Engineer: A phenylalanine on one of the target's strands sits among aliphatic and acidic side chains at this site. The target is an iron-sulfur cluster assembly accessory protein from Bacteroidales, or possibly one domain of it: MKLSEKAKKELTRVLDETGENANGIRIYNSQGCCGTSIQMDVASHAENGETAINIDGIDFYIENVLIETLTDVTLDHNGFGFLMNGLKKESGGCCC

The starting binder is a nanobody, numbered sequentially along its chain: EVQLVESGGGLVQAGGSLRLSCVASGINIENKVLAWYRQPPGNERDWVATIVLKNTEYADSVKGRFTVSRDNAKNTLYLQMNSLEPEDTATYYCWDYFSGIWGQGTLVTVSS

Backbone model:
């Protein structure tokens, strides 16, 4: 996974705002009606089933099942939200 | 699907208080970066407050009058608004930073 300049700037700002309560970003699957959605939150350590990875000076705690999925992804920010460019998962996998 | 639903808005006299709620679904709010914004009539959305873990930040215009909090068991974000002024009249939105999802908004009208 790579970071755009905008994404790096935004994540650095957010982590500075957490003070000492978090030091990194967790990336994980969340169960949804249309299968899984990839979510992010702030975190302080890797949990069971997660791998710690430093990217451009930012610590990420990524669910092991997502490592391959995110290999070729660029995390970007468009001013309104984060984008995962190059995500290989099909958007048409809705099961509802 | 991530969904945020605001409630608790209404008409209130200047000097009064209101508590806004934002109920989340499709996310667990505990470790999210969440914010309140407001849009006064005919104006742009203005930042009001942010909460992440135990840290809160406020716009200068609301410091000391507004308090953001959350109840993780109810998956709900709150905005306690005290000492309301007519300039606080706006539609209030909750916002999840990482997903970029906005709620639908709840209208607060403060009469003089």
């Amino acid at each position: 996974m790579k970071l755009s300049e905008k994404a790096k700037k935004e994540l650095t700002r957010v982590l500075d705002e957490t003070g000492e309560n978090a030091n990194g970003i967790r990336i994980y699957n969340s169960q949804g009606c249309c299968g899984t959605s990839i979510q992010m939150d702030v975190a302080s350590h890797a949990e069971n089933g997660e791998t710690a990875i430093n990217i451009d000076g930012i610590d990420f705690y990524i669910e092991n099942v997502l490592i391959e999925t995110l290999t070729d992804v660029t995390l970007d920010h468009n001013g309104f939200g984060f984008l995962m460019n190059g995500l290989k998962k099909e958007s048409g996998g809705c099961c509802c | 699907e991530v969904q945020l639903v605001e409630s608790g808005g209404g008409l209130v006299q200047a000097g009064g208080s209101l508590r806004l709620s934002c109920v989340a679904s499709g996310i667990n709010i505990e470790n999210k970066v969440l914010a309140w914004y407001r849009q006064p009539p005919g104006n742009e959305r203005d930042w009001v407050a942010t909460i992440v873990l135990k840290n809160t930040e406020y716009a200068d215009s609301v410091k000391g009058r507004f308090t953001v909090s959350r109840d993780n068991a109810k998956n709900t974000l709150y905005l306690q608004m005290n000492s309301l002024e007519p300039e606080d009249t706006a539609t209030y939105y909750c916002w999840d930073y990482f997903s970029g999802i906005w709620g639908q908004g709840t209208l607060v009208t403060v009469s003089s």

Where do they meet?

Analyst: That phenylalanine is the target's F82, touched by the binder's CDR3 residues Y97 and F98. CDR1 lies along the target's Q39 to V42 strand, and CDR2 reaches the helix carrying E17 and T18. Every structure and binding change here comes from computation, not measurement.

Engineer: How do N to D at position 55 and F to W at position 98 change affinity?

Analyst: They probably lower it sharply, and no reliable bound structure emerges. The binder's N55 had hydrogen-bonded to the target's E17 and T18 backbone, while F98 nestled among I25, M40, D41, V42 and F82. Tryptophan may be too bulky, or aspartate unwelcome beside E17.

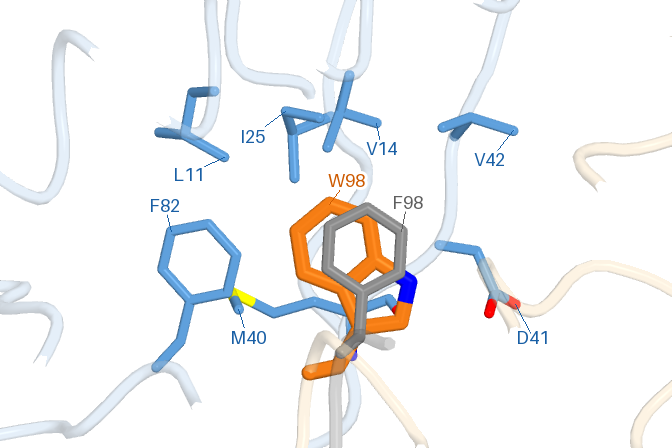
F to W at position 98 near the target's I25, M40, V42 and F82, with the old side chain gray, the new one orange and target residues blue. Each close-up shows one of several predicted models, with close polar atoms joined by dashes; only those that persist from model to model count as bonds in the text.

Engineer: Are L to T at position 53 and F to K at position 98 likely to make it stickier?

Analyst: No, likely far less sticky, again without a dependable pose. The binder's L53 had rested against the target's N21 and V42. Threonine offers less nonpolar surface, and lysine plausibly brings a charge into mostly greasy surroundings.

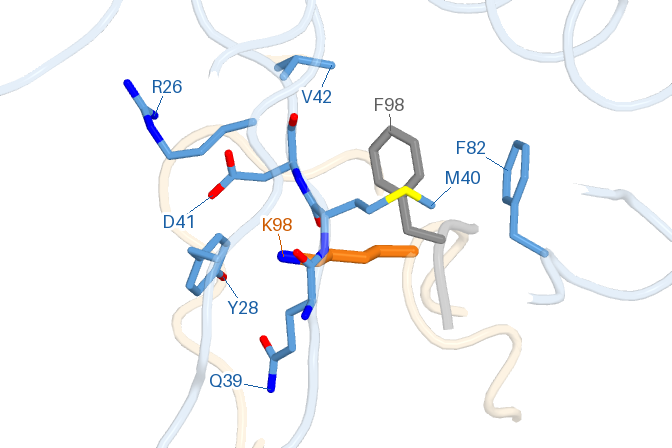
F to K at position 98, laid onto the earlier design's pose, near the target's M40, D41, V42 and F82.

Engineer: Weaker or stronger with G to F at position 26, I to V at position 27 and V to Y at position 33?

Analyst: Stronger, by prediction, so this becomes the parent, the design that edits build on. The binder's F26 trades a backbone hydrogen bond to the target's Q39 for one to S30 and covers G32 and C33. V27 settles against Q39. Y33, where valine made little contact, lies against the target's V14 and E17 and hydrogen-bonds to R13 and E17. Any of the three may contribute.

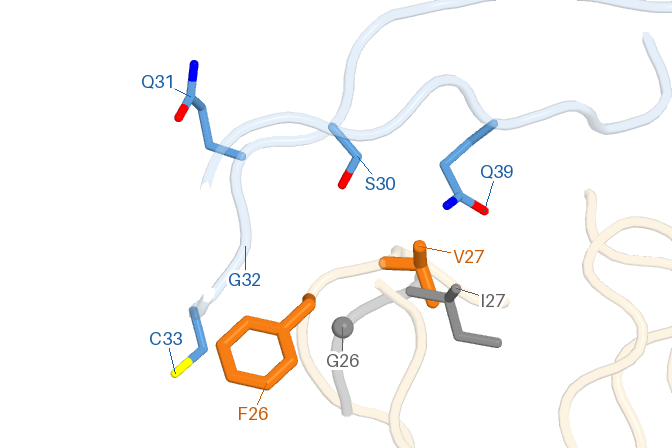
G to F at position 26 and I to V at position 27, with the target's S30, G32, C33 and Q39.

Engineer: Verdict on K to H at position 32 and D to L at position 96?

Analyst: Predicted detrimental. The binder's K32 had hydrogen-bonded to the target's Q39 and M40 backbone and leaned on D41. Histidine only grazes M40 and D41, perhaps for lack of reach. Position 96 loses its faint touch on Q39.

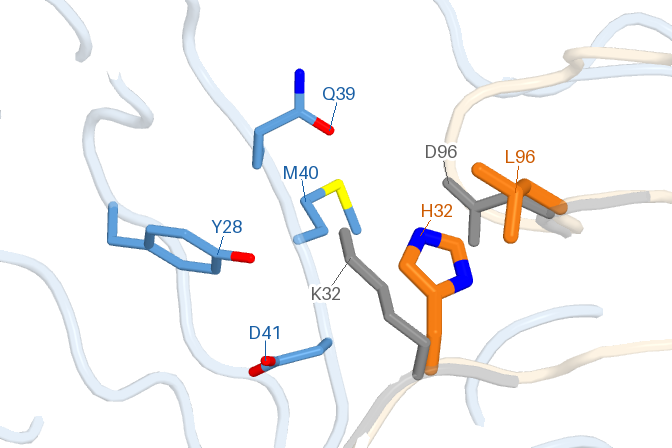
K to H at position 32 and D to L at position 96, with the target's Q39, M40 and D41.

Engineer: Would N to L at position 55 with S to H at position 99 outcompete the parent?

Analyst: No, it would plausibly lose badly. The binder's H99 gains hydrogen bonds to the target's Q39 and M40, but L55 gives up the one to E17's backbone and rests against T18. That bond may matter, or histidine may crowd the strand.

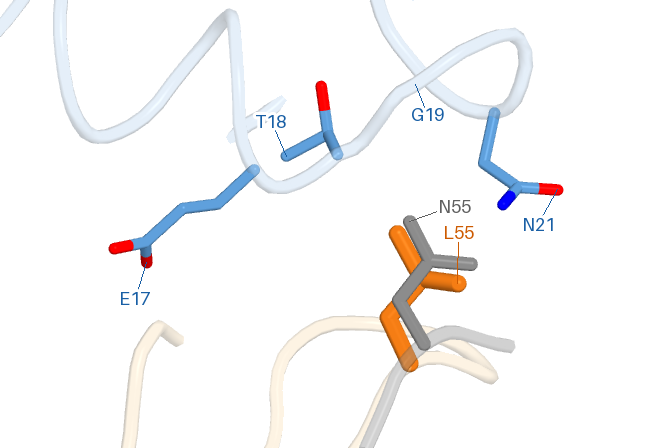
N to L at position 55, beside the target's E17 and T18.

Engineer: What happens to affinity with L to K at position 53, N to L at position 55 and G to Q at position 100?

Analyst: It probably falls. The binder's K53 keeps the target's N21 and V42 but loses A22, and Q100 reaches G81. L55 again lacks the backbone bond, as expected of a side chain with no hydrogen-bond donor.

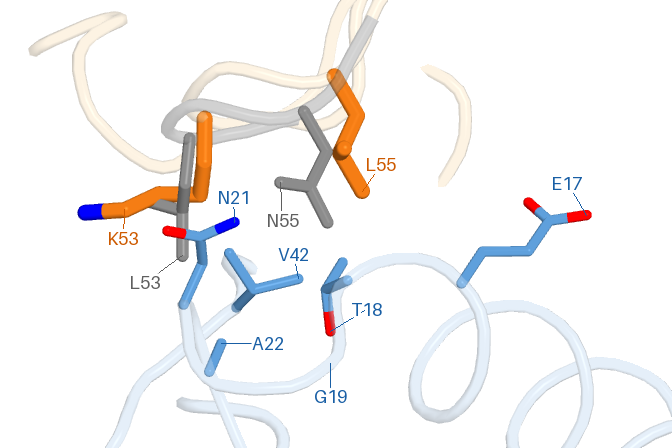
L to K at position 53 and N to L at position 55, with the target's E17, T18, N21, A22 and V42.

Engineer: Is it stickier with N to I at position 31 and L to T at position 53?

Analyst: No, likely much less sticky. The binder's I31 loses the backbone pairing with the target's V42 and the contact with D41. T53 hydrogen-bonds to N21 but leaves A22 and V42. Both edits loosen the hold around V42, which may explain the drop.

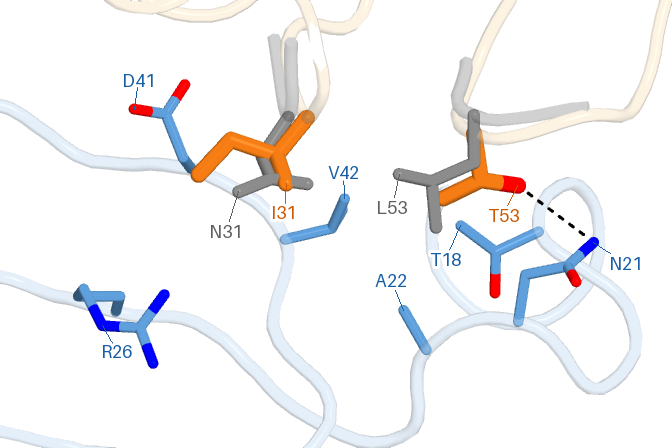
L to T at position 53 and N to I at position 31, with the target's N21, A22, D41 and V42.

Engineer: Weaker or stronger with Y to E at position 33 and G to I at position 100?

Analyst: Weaker, as modelled. The binder's E33 forms a salt bridge with the target's R13 but sits near E17, where repulsion may replace tyrosine's hydrogen bond. I100 adds contact with the target's G81 and L83 without rescuing the design.

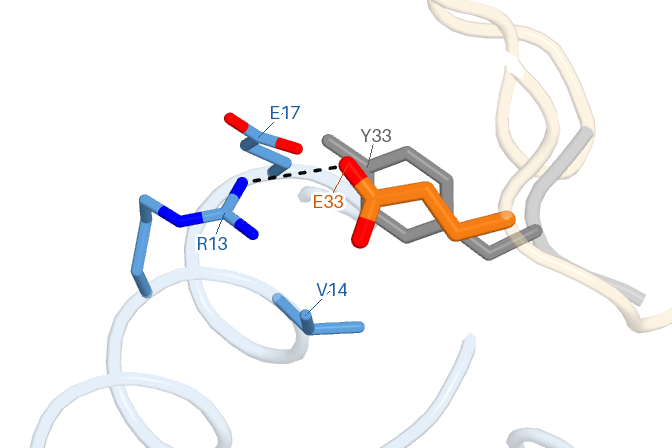
Y to E at position 33, with the target's R13, V14 and E17.

Engineer: And the verdict on Y to W at position 97 and S to T at position 99?

Analyst: Expected to be detrimental. The binder's Y97 had hydrogen-bonded to the target's E10 and fitted against V14 and F82. Tryptophan skims several residues without settling, suggesting a poorer fit. T99 stays peripheral, like the serine.

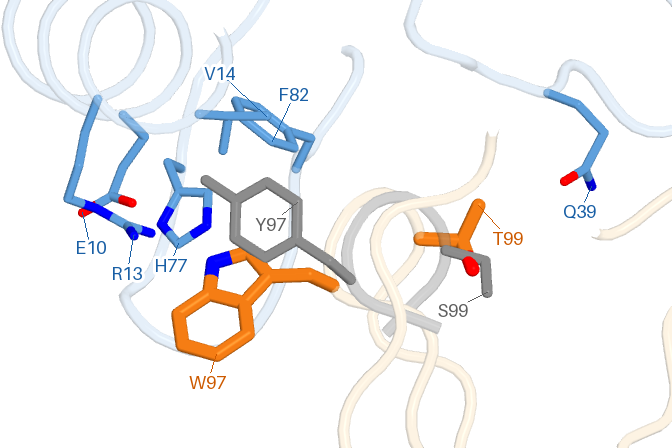
Y to W at position 97 and S to T at position 99, with the target's E10, V14, Q39 and F82.

Engineer: Would N to V at position 31 with S to Q at position 99 beat the parent?

Analyst: No, it would plausibly lose. The binder's Q99 meets the target's Q39, but V31 keeps only D41 and loses the V42 pairing. Valine and isoleucine both branch next to the backbone, which may disfavor the shape that pairing needs.

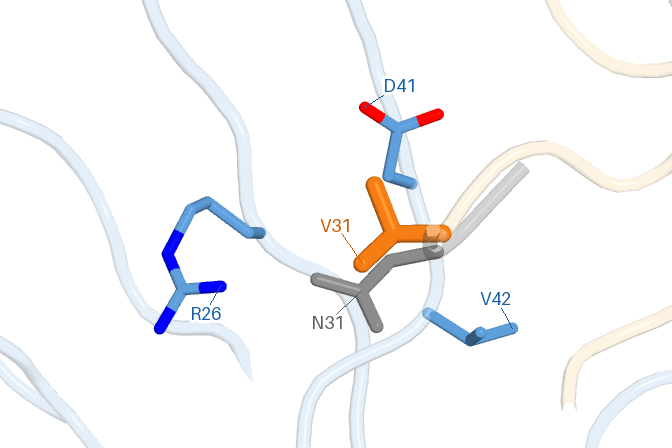
N to V at position 31, with the target's D41 and V42.

Engineer: How do F to S at position 26 and G to R at position 100 change affinity?

Analyst: They probably lower it greatly. The binder's S26 leaves the target's G32 and C33 and only brushes S30. R100 gains a hydrogen bond to F82's backbone, so the lost ring is a natural suspect, though arginine could carry its own cost.

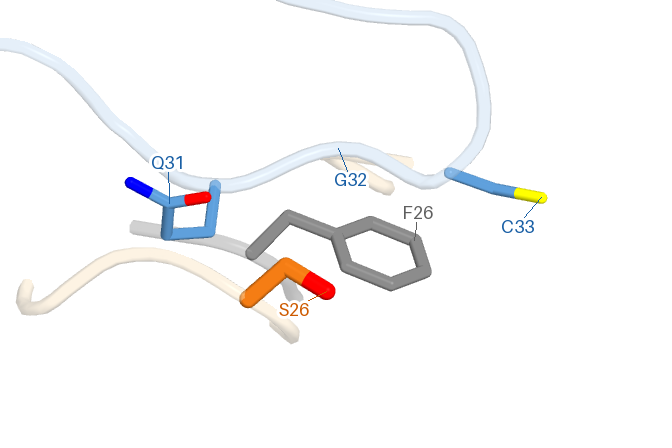
F to S at position 26, with the target's Q31, G32 and C33.

Engineer: Are N to K at position 31 and Y to M at position 33 likely to make it stickier?

Analyst: No, likely less sticky. The binder's K31 preserves the backbone pairing with the target's V42, though not the snug contact. M33 retains V14 but loses the bonds to R13 and E17, so nonpolar bulk alone may be insufficient.

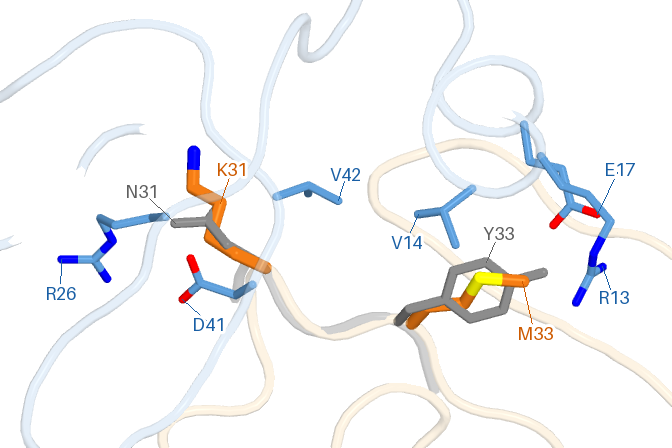
Y to M at position 33 and N to K at position 31, with the target's R13, V14, E17, D41 and V42.

Engineer: Weaker or stronger with K to R at position 32 and E to N at position 57?

Analyst: Predicted stronger, and both edits carry forward. The binder's R32 keeps the bonds to the target's Q39 and M40 but no longer leans on D41. N57 grazes E17, where glutamate had no steady contact. Removing an acid near E17 may help, but the contacts don't clearly explain the gain.

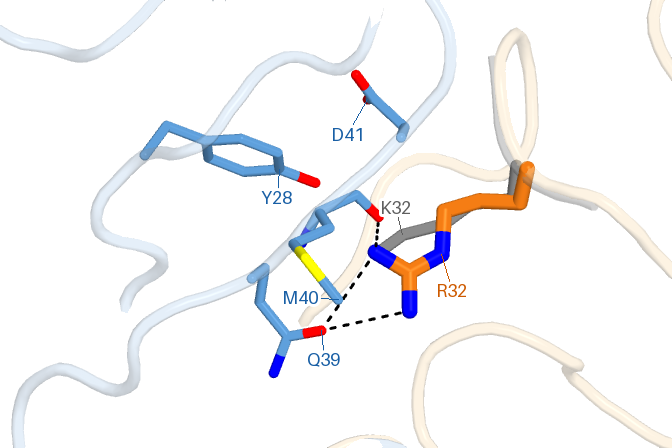
K to R at position 32, with the target's Q39, M40 and D41.

Engineer: Verdict on N to T at position 55 and G to A at position 100?

Analyst: Predicted beneficial, making this the parent. The binder's T55 holds the target's E17 as asparagine did, backbone bond included, and A100 lightly touches F80 and G81. The contacts hardly change, so the reason is unclear.

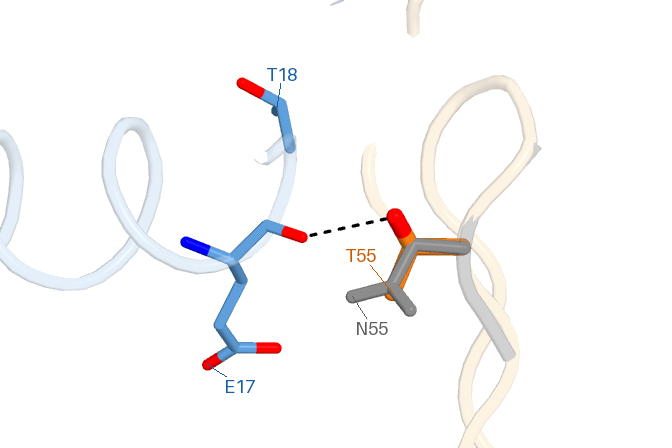
N to T at position 55, with the target's E17 and T18.

Engineer: Would Y to F at position 33 with T to S at position 50 outcompete the parent?

Analyst: No, it would plausibly lose by a wide margin. The binder's F33 still lies against the target's V14 and E17, but without a hydroxyl it bonds to neither R13 nor E17. Position 50 loses only a faint touch on E17. That points to the hydroxyl, although serine could affect the nanobody's own structure.

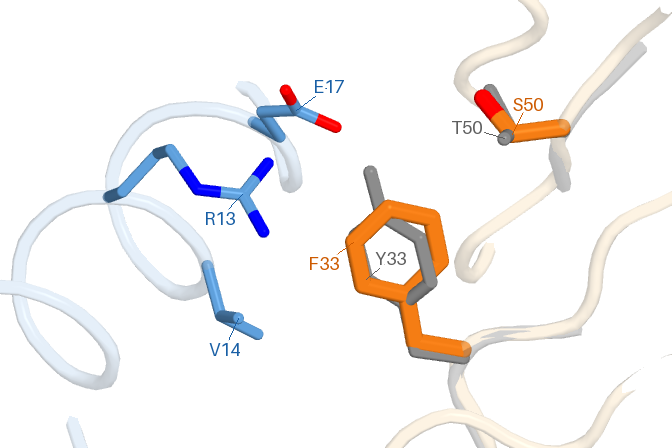
Y to F at position 33 and T to S at position 50, with the target's R13, V14 and E17.

Engineer: What happens to affinity with F to G at position 26, R to Q at position 32 and Y to V at position 33?

Analyst: It probably drops steeply, and no trustworthy pose remains. The edits remove the binder side chains that held the target's G32 and C33, its Q39 and M40, and its helix, perhaps too many anchors at once.

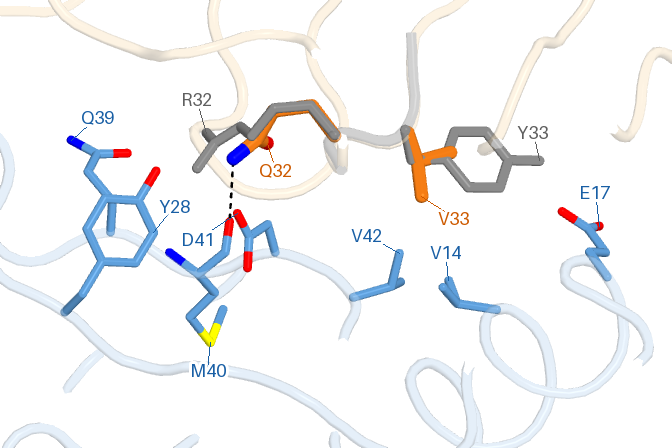
R to Q at position 32 and Y to V at position 33, with the target's V14, E17, Q39 and M40.

Engineer: Which design comes out best?

Analyst: The one carrying F26, V27, R32, Y33, T55, N57 and A100. It has a confidently modelled interface and is predicted to bind far better than the start: EVQLVESGGGLVQAGGSLRLSCVASFVNIENRYLAWYRQPPGNERDWVATIVLKTTNYADSVKGRFTVSRDNAKNTLYLQMNSLEPEDTATYYCWDYFSAIWGQGTLVTVSS

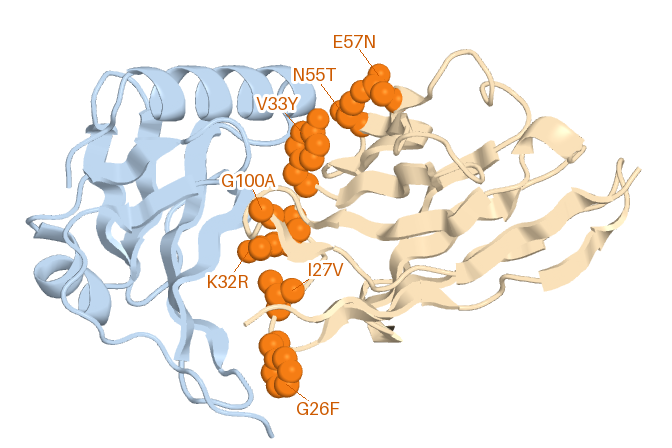
The whole final complex, with the target pale blue, the binder pale orange and side chains that differ from the start as orange spheres.

Engineer: So what does this target want from a binder?

Analyst: Edits came in groups, so individual preferences are inferences. The predictions favor phenylalanine at binder position 98 for the nonpolar patch around the target's F82, and at 26 against its G32 and C33. They favor tyrosines at 33 and 97, with rings against the target's V14 and hydroxyls available to R13, E17 and E10. Along the strand, they favor asparagine at binder position 31 and a long basic side chain at 32. In CDR2, they favor valine and leucine at 52 and 53 beside the target's V42, a small neutral hydrogen-bond donor at 55 and an uncharged 57.

They disfavor acids near the target's E17, and in the binder, tryptophan at 97 or 98, lysine at 98, valine or isoleucine at 31, and polar replacements at 53. Larger side chains at 99 and 100 add contacts, but appear only in designs predicted to bind less well.